Interviewer: How does a nanobody grip a largely helical surface where exposed hydrophobic side chains lie among charged and polar ones? That is the problem posed by this site on the sulfurtransferase TusA, from Pseudomonadota.

The target sequence is: MAHYDLDARRLLCPMPVIKTQNMAKKLAHGDTLTVLATDPGAKHDLPCWCRINGHKLIECKDLDGEIHITLELIKD

The starting nanobody is: EVQLVESGGGLVQPGRSLTLSCAASGFTVSLYVMGWYRQAPGKQRELVAAIFRRHADSADSVKGRFTISRDNAKNSIYLQMNSLRPEDTALYYCARLGTGGSDDDYDVWGQGTQVTVSS

Structure prediction before any mutation:
Amino acid sequence: MAHYDLDARRLLCPMPVIKTQNMAKKLAHGDTLTVLATDPGAKHDLPCWCRINGHKLIECKDLDGEIHITLELIKD
Amino acid sequence: EVQLVESGGGLVQPGRSLTLSCAASGFTVSLYVMGWYRQAPGKQRELVAAIFRRHADSADSVKGRFTISRDNAKNSIYLQMNSLRPEDTALYYCARLGTGGSDDDYDVWGQGTQVTVSS
Repeated sequence: MAHYDLDARRLLCPMPVIKTQNMAKKLAHGDTLTVLATDPGAKHDLPCWCRINGHKLIECKDLDGEIHITLELIKD
Repeated sequence: EVQLVESGGGLVQPGRSLTLSCAASGFTVSLYVMGWYRQAPGKQRELVAAIFRRHADSADSVKGRFTISRDNAKNSIYLQMNSLRPEDTALYYCARLGTGGSDDDYDVWGQGTQVTVSS
């Protein structure tokens, strides 16, 4: 499965979620995506978005004010 | 069935305000990314404002003038449009944004409500 990075830094919530949704439409089942964000709201919004859409949250790290959220796409 | 119905559009003079409403049925708006989009003649449809959970934001072109909000009890979203300008003239759409990951995860659009800003 392929791995992708998505730069959503300097975007205010909920824009990182929207950008993630647009990218997820292009990805395949089992692909992984790491979203880079700086708005603290993203560490709450993106995990919630994963749960609602049935994707798998792999990891959410806060690295010196930069948030890295890694998810796995689950698609039917 | 899943449906979005917009209302509140009309003809207004520059500098005035309008509130658009969008009533949703068949799903719970608070569980989705909801947005307002607009399309002016000869232009591509563009995002105007979006809301998810407790966070809302507006596009740079309307920031400070347009505000999206949600009323969970009425299962509705709104767009408050202040200081309207002729360039805001467009057909305004309410949308539930999907990701394409499941049968219920697709974009849902209303029919749109026309906003015309003119003297």

Designer: It has to cover the nonpolar groups without leaving buried polar ones short of partners. Every structure and binding change here comes from a computational model, not from measurement. Residues are numbered sequentially along each chain, not by an antibody scheme, and each mutant is compared with the parent, the best design so far.

Interviewer: In the binder's CDR2, Phe52 lies against the target's Pro14, Val17, Asp45, Cys48, Trp49 and Ile52. Is F52M bad news for binding?

Designer: Yes, predicted binding weakens. The mutant has no reliable pose, but a flexible methionine probably fills this broad patch less well than a ring.

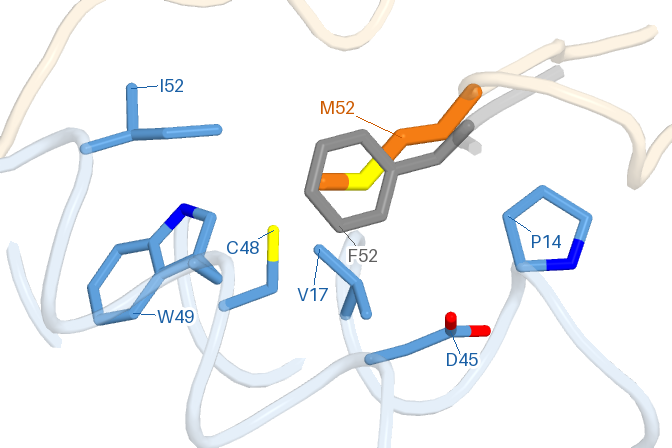
F52M, with the old side chain gray, the new one orange, and target residues Pro14, Val17, Asp45, Cys48, Trp49 and Ile52 blue. Throughout, dashed lines are the polar contacts of just the one model drawn; the description keeps to bonds found in a majority of the models.

Interviewer: His55, also in CDR2, touches the target's Cys13 and Gly41 and hydrogen-bonds to Asp45. Which way does affinity move with H55Y?

Designer: Downward, in the prediction. The new contacts are uncertain, though tyrosine may be too long to keep that hydrogen bond.

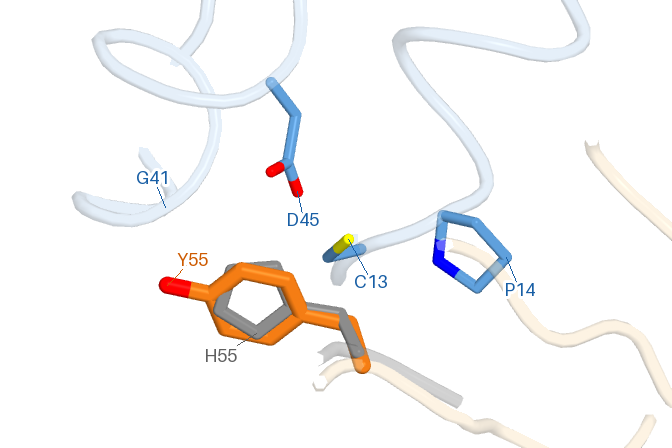
H55Y beside target residues Cys13, Pro14, Gly41 and Asp45.

Interviewer: Back at the binder's Phe52, on the patch around target Trp49, is F52L better, worse or a tie?

Designer: Worse, as modelled, with no dependable pose. Since leucine and methionine both fall short, hydrophobicity alone seems insufficient, and the ring's size and flatness probably count.

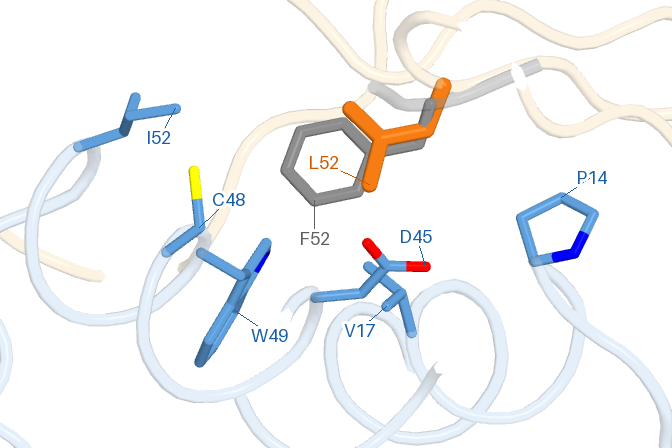
F52L among target residues Pro14, Val17, Asp45, Cys48, Trp49 and Ile52.

Interviewer: Asp107 in CDR3 forms a salt bridge with target Lys25. Does binding survive D107R intact?

Designer: No, it is predicted to weaken. Where the arginine settles is unclear, but reversing the charge would turn attraction to the lysine into repulsion.

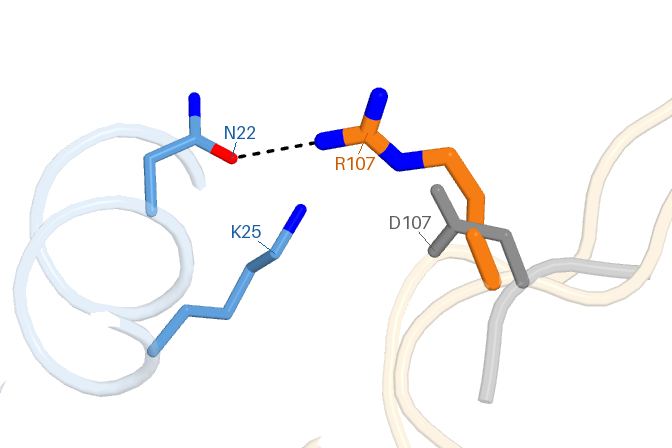
D107R with target residues Asn22 and Lys25.

Interviewer: Gly98 in CDR3 only grazes the target's Gln21 and Lys25. Does G98A hurt?

Designer: It neither hurts nor helps predicted binding, so the parent stays. Ala98 makes a backbone hydrogen bond to Gln21, and the binder's Leu97, Gly100 and Asp105 gain contacts with target Gln21, Asn53 and Lys25, respectively. However, binder Thr99 leaves target Gln21 and Trp49, and binder Gly101 loses its bond to target Asp76. The gains and losses apparently cancel.

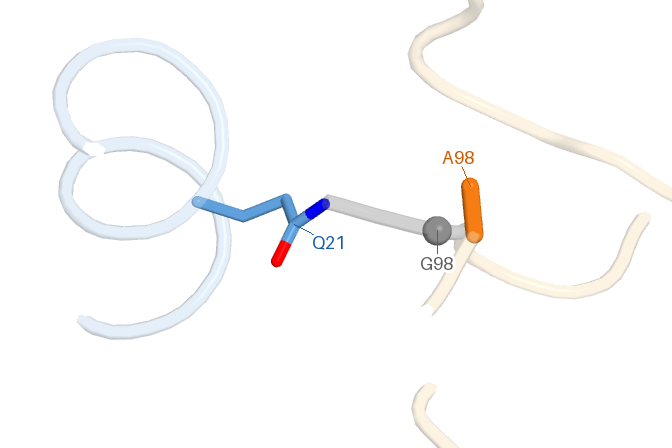
G98A next to target Gln21.

Interviewer: In the parent, Thr99 rests on the target's Gln21 and Trp49. Where does T99E take affinity?

Designer: Down, according to the model. No trustworthy pose emerges, but placing a larger, charged group against tryptophan could be costly.

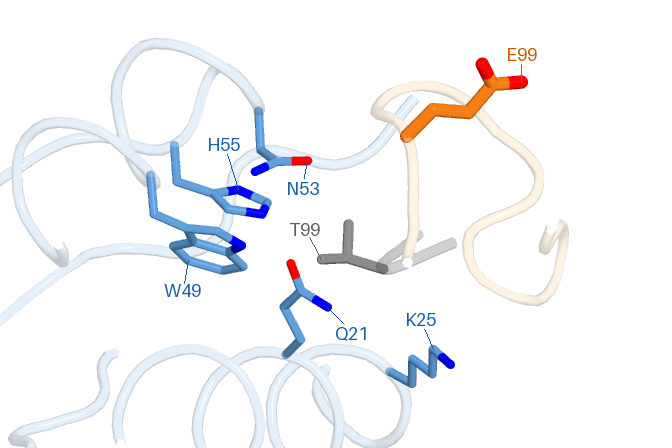
T99E laid onto the parent's pose, with target residues Gln21, Lys25, Trp49, Asn53 and His55.

Interviewer: Leu97 in CDR3 sits against target Ile18. How would you tag L97K: better, worse or tie?

Designer: Worse, by prediction. Its geometry is unresolved, but lysine probably gives up a nonpolar contact and brings a positive charge toward target Lys25.

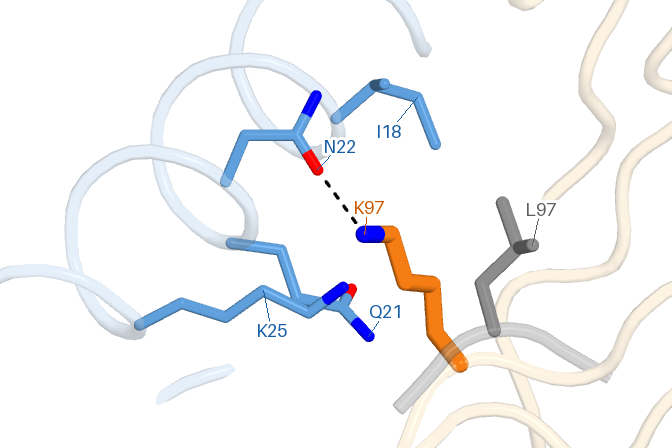
L97K with target residues Ile18, Gln21, Asn22 and Lys25.

Interviewer: Ala50 in CDR2 also touches target Ile18. Does binding hold up with A50V?

Designer: No, computed binding weakens, and the mutant cannot be placed with confidence. There may be room here for a methyl group but not for a branched side chain.

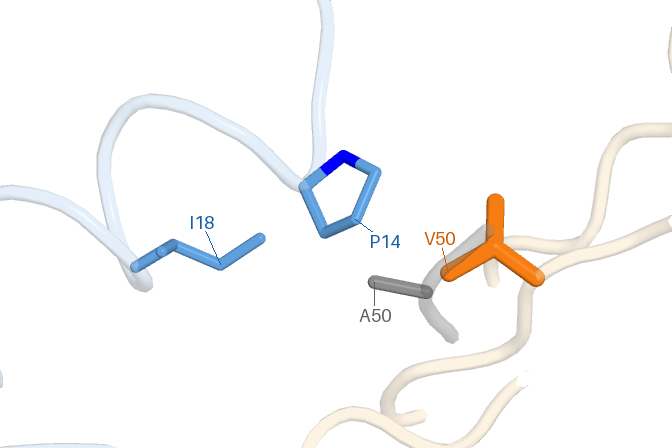
A50V near target residues Pro14 and Ile18.

Interviewer: Gly101 in CDR3 hydrogen-bonds, backbone to backbone, with target Asp76. Is G101S bad news?

Designer: No, it is good news for predicted binding, and this mutant becomes the parent. Ser101 hydrogen-bonds to target Asn53, and binder Gly100 gains a backbone hydrogen bond to target Lys75. Binder Phe52 and Thr99 lose their packing against target Cys48 and Trp49, respectively. The new polar contacts may anchor the loop well enough to outweigh that.

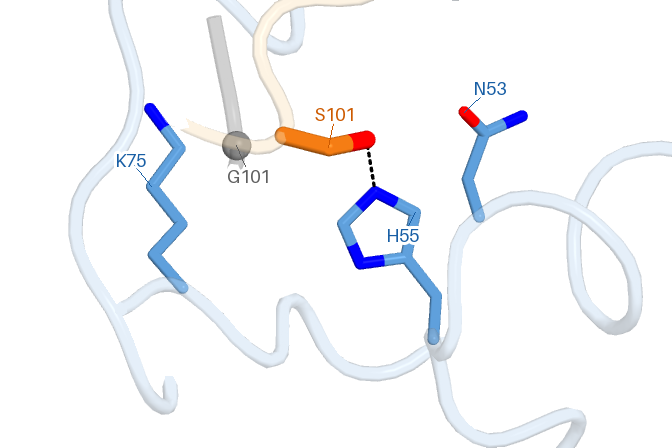
G101S with target residues Asn53, His55 and Lys75.

Interviewer: Asp57 in this parent's CDR2 leans on target Leu12. Which direction does affinity take with D57S?

Designer: Downward, as computed. Serine only brushes the target from Leu12 to Met15. CDR3 also shifts, gaining contacts with target Gln21 and Lys25 but losing hydrogen bonds to Asn53 and Lys75, along with the salt bridge to Lys25. The cost may therefore be spread across the interface.

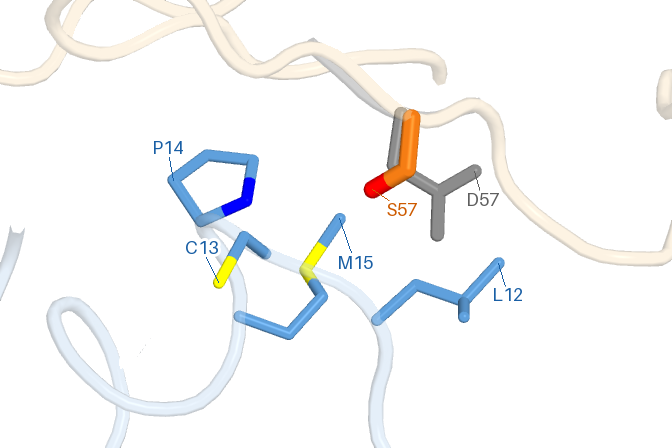
D57S beside target residues Leu12, Cys13, Pro14 and Met15.

Interviewer: Leu31 in CDR1 makes only glancing contact with target Ile52. Is L31D better, worse or level?

Designer: Far worse, in the model. There is no reliable pose, and so slight an original contact does not explain so large a loss.

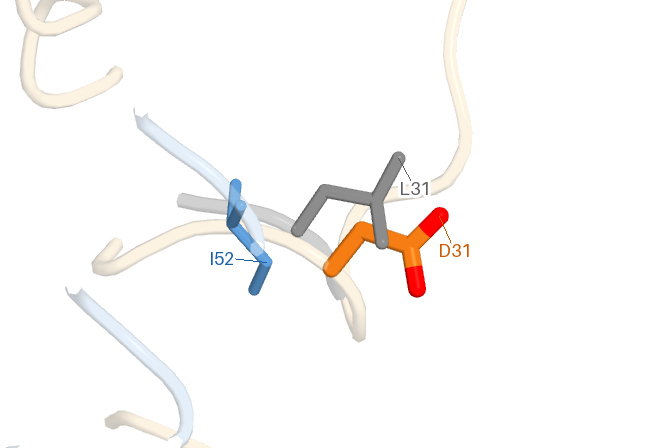
L31D near target Ile52.

Interviewer: Arg53 in CDR2 forms a salt bridge with target Asp45 and lies against Cys48. Does binding come through R53Q intact?

Designer: No, it is expected to weaken. Glutamine touches the target's His44 and Cys48 but cannot supply the charge pair, which is the likely cost. Binder Thr99 also loses a hydrogen bond to target Asn53.

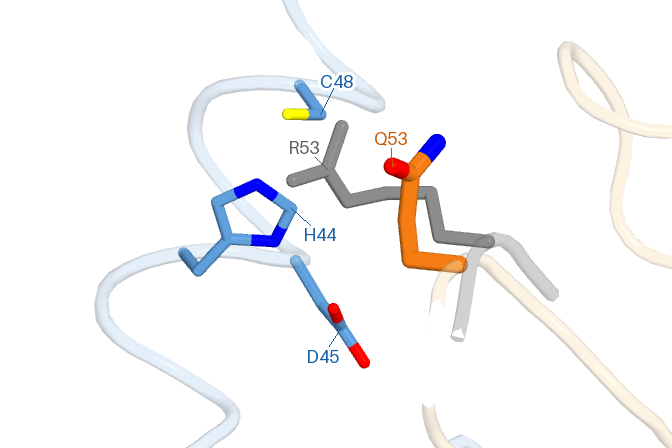
R53Q with target residues His44, Asp45 and Cys48.

Interviewer: L31V keeps the binder's Leu31 position hydrophobic, at the edge of target Ile52. Is that substitution harmful?

Designer: Yes, predicted binding falls. Valine still skims Ile52, while binder Gly100 loses its bond to target Lys75. Leucine might help support the binder's loops, though the contacts do not establish that.

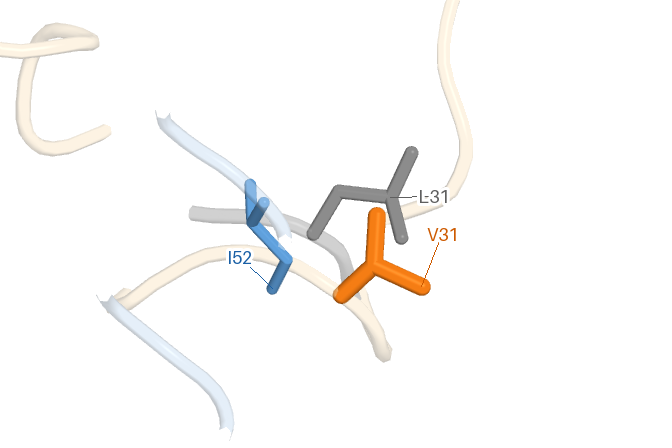
L31V near target Ile52.

Interviewer: The binder's Thr99 now touches target Asn53 and hydrogen-bonds to it. Which way does affinity go with T99A?

Designer: Sharply upward in the prediction, so T99A joins G101S in the parent. Ala99 gives up Asn53 and settles against target Trp49. A small nonpolar group probably fits the indole ring without burying a polar one, which would also account for glutamate's poor showing here.

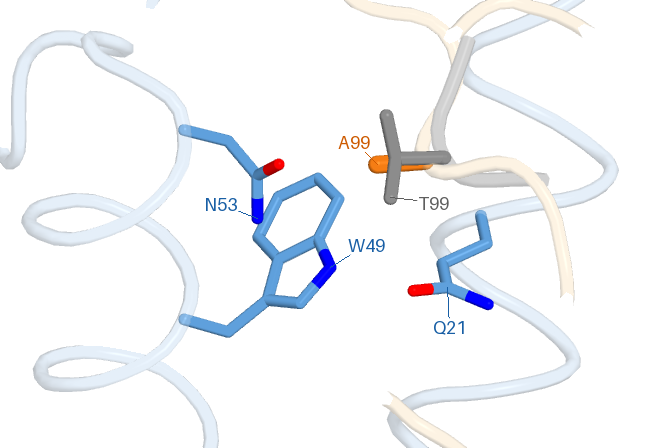
T99A with target residues Gln21, Trp49 and Asn53.

Interviewer: In this new parent, Leu31 still scarcely reaches target Ile52. Is L31D better, worse or a tie here?

Designer: Far worse again, as modelled. Asp31 remains marginal to Ile52, but binder Arg53 loses its packing and salt bridge with target Asp45. New packing by the binder's Arg53, His55 and Ala99 evidently does not compensate. The added negative charge may draw the arginine away from its partner.

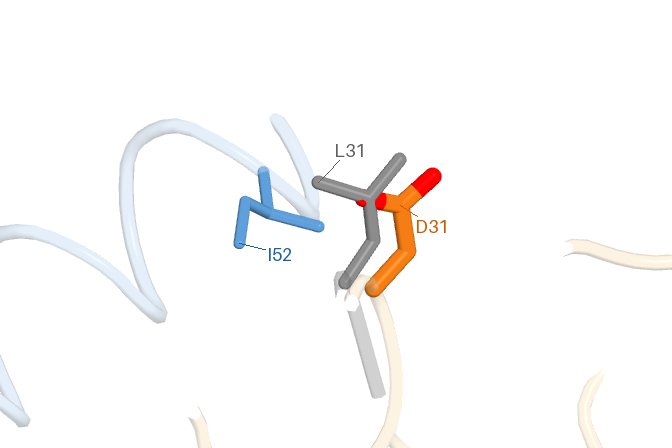
L31D with target Ile52.

Interviewer: Val33 in CDR1 nestles against the target's Val17, Ile18 and Gln21. Does binding withstand V33S?

Designer: No, predicted binding drops steeply. The pose is uncertain, but a small polar serine would leave those hydrophobic side chains poorly covered.

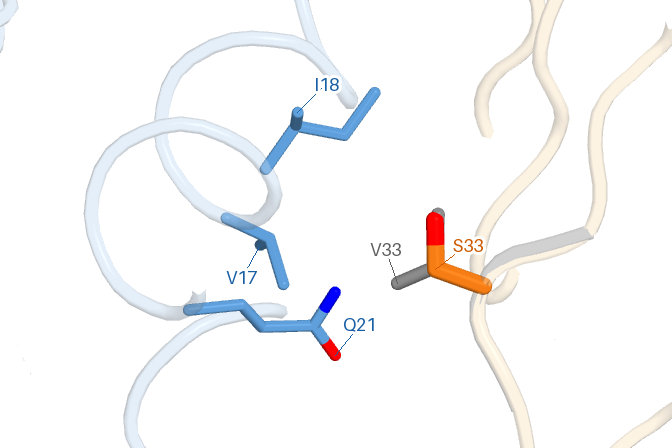
V33S laid onto the parent's pose, with target residues Val17, Ile18 and Gln21.

Interviewer: The binder's Asp107 still pairs with target Lys25, and D107E keeps the charge while adding a methylene. Is that bad news?

Designer: Yes, very bad news for computed affinity. Glu107 keeps the salt bridge and even packs against Lys25, so the local contacts do not explain it. Elsewhere, binder Val33 loses target Val17, and binder Arg53 comes close to the like-charged target Arg51. The longer side chain may nudge the whole binder out of position.

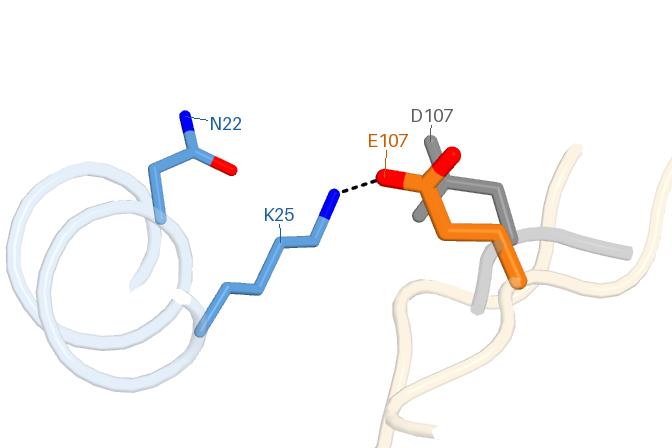
D107E with target residues Asn22 and Lys25.

Interviewer: This parent's Arg53 lies against the target's Asp45 and Cys48, with the salt bridge in place. Where does R53Q send affinity now?

Designer: Far downward, by prediction. Gln53 touches target His44 and Cys48, and binder Arg54 also reaches His44. As before, neutral packing seems a poor replacement for the charge pair with Asp45.

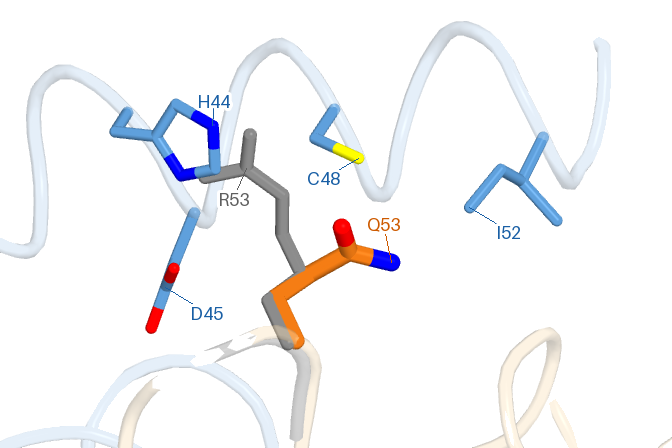
R53Q with target residues His44, Asp45, Cys48 and Ile52.

Interviewer: Which design comes out best overall?

Designer: The one carrying G101S and T99A. It is predicted to bind far better than the starting nanobody, with moderate confidence in the modelled interface.

Its sequence is: EVQLVESGGGLVQPGRSLTLSCAASGFTVSLYVMGWYRQAPGKQRELVAAIFRRHADSADSVKGRFTISRDNAKNSIYLQMNSLRPEDTALYYCARLGAGSSDDDYDVWGQGTQVTVSS

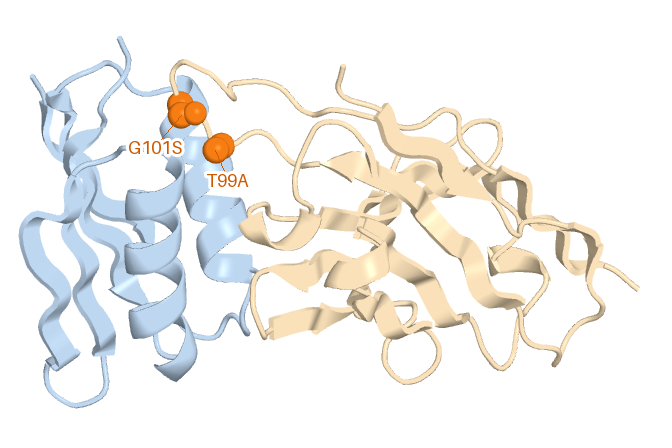
The whole final complex, with the target pale blue, the binder pale orange, and the side chains changed by T99A and G101S as orange spheres.

Interviewer: So what does this target want from a binder?

Designer: The predictions favor a closely fitted nonpolar centre. The binder's aromatic Phe52 covers the target patch around Pro14, Val17, Trp49 and Ile52. Binder Val33 and Leu97 cover target Ile18, framework Leu47 meets target Met15, and a small Ala99 sits on target Trp49.

Around that centre, they favor polar partners of matching charge and length: binder Arg53 and His55 for target Asp45, and binder Asp107 for target Lys25. Serine is preferred to glycine at binder position 101, although in the final model the loop's hydrogen bonds run from Gly98 to target Gln21 and from Ser102 to the backbone of target Asp76. The binder's Leu31 and Asp57 are worth keeping despite their modest contacts.

On the binder, the predictions argue against polar or charged replacements for Leu31, Val33 and Leu97, an acid at 99, aliphatic stand-ins for Phe52, and extra bulk at 50 or 55. They also disfavor neutralizing Arg53, reversing the charge of Asp107, or lengthening that aspartate even when its salt bridge survives.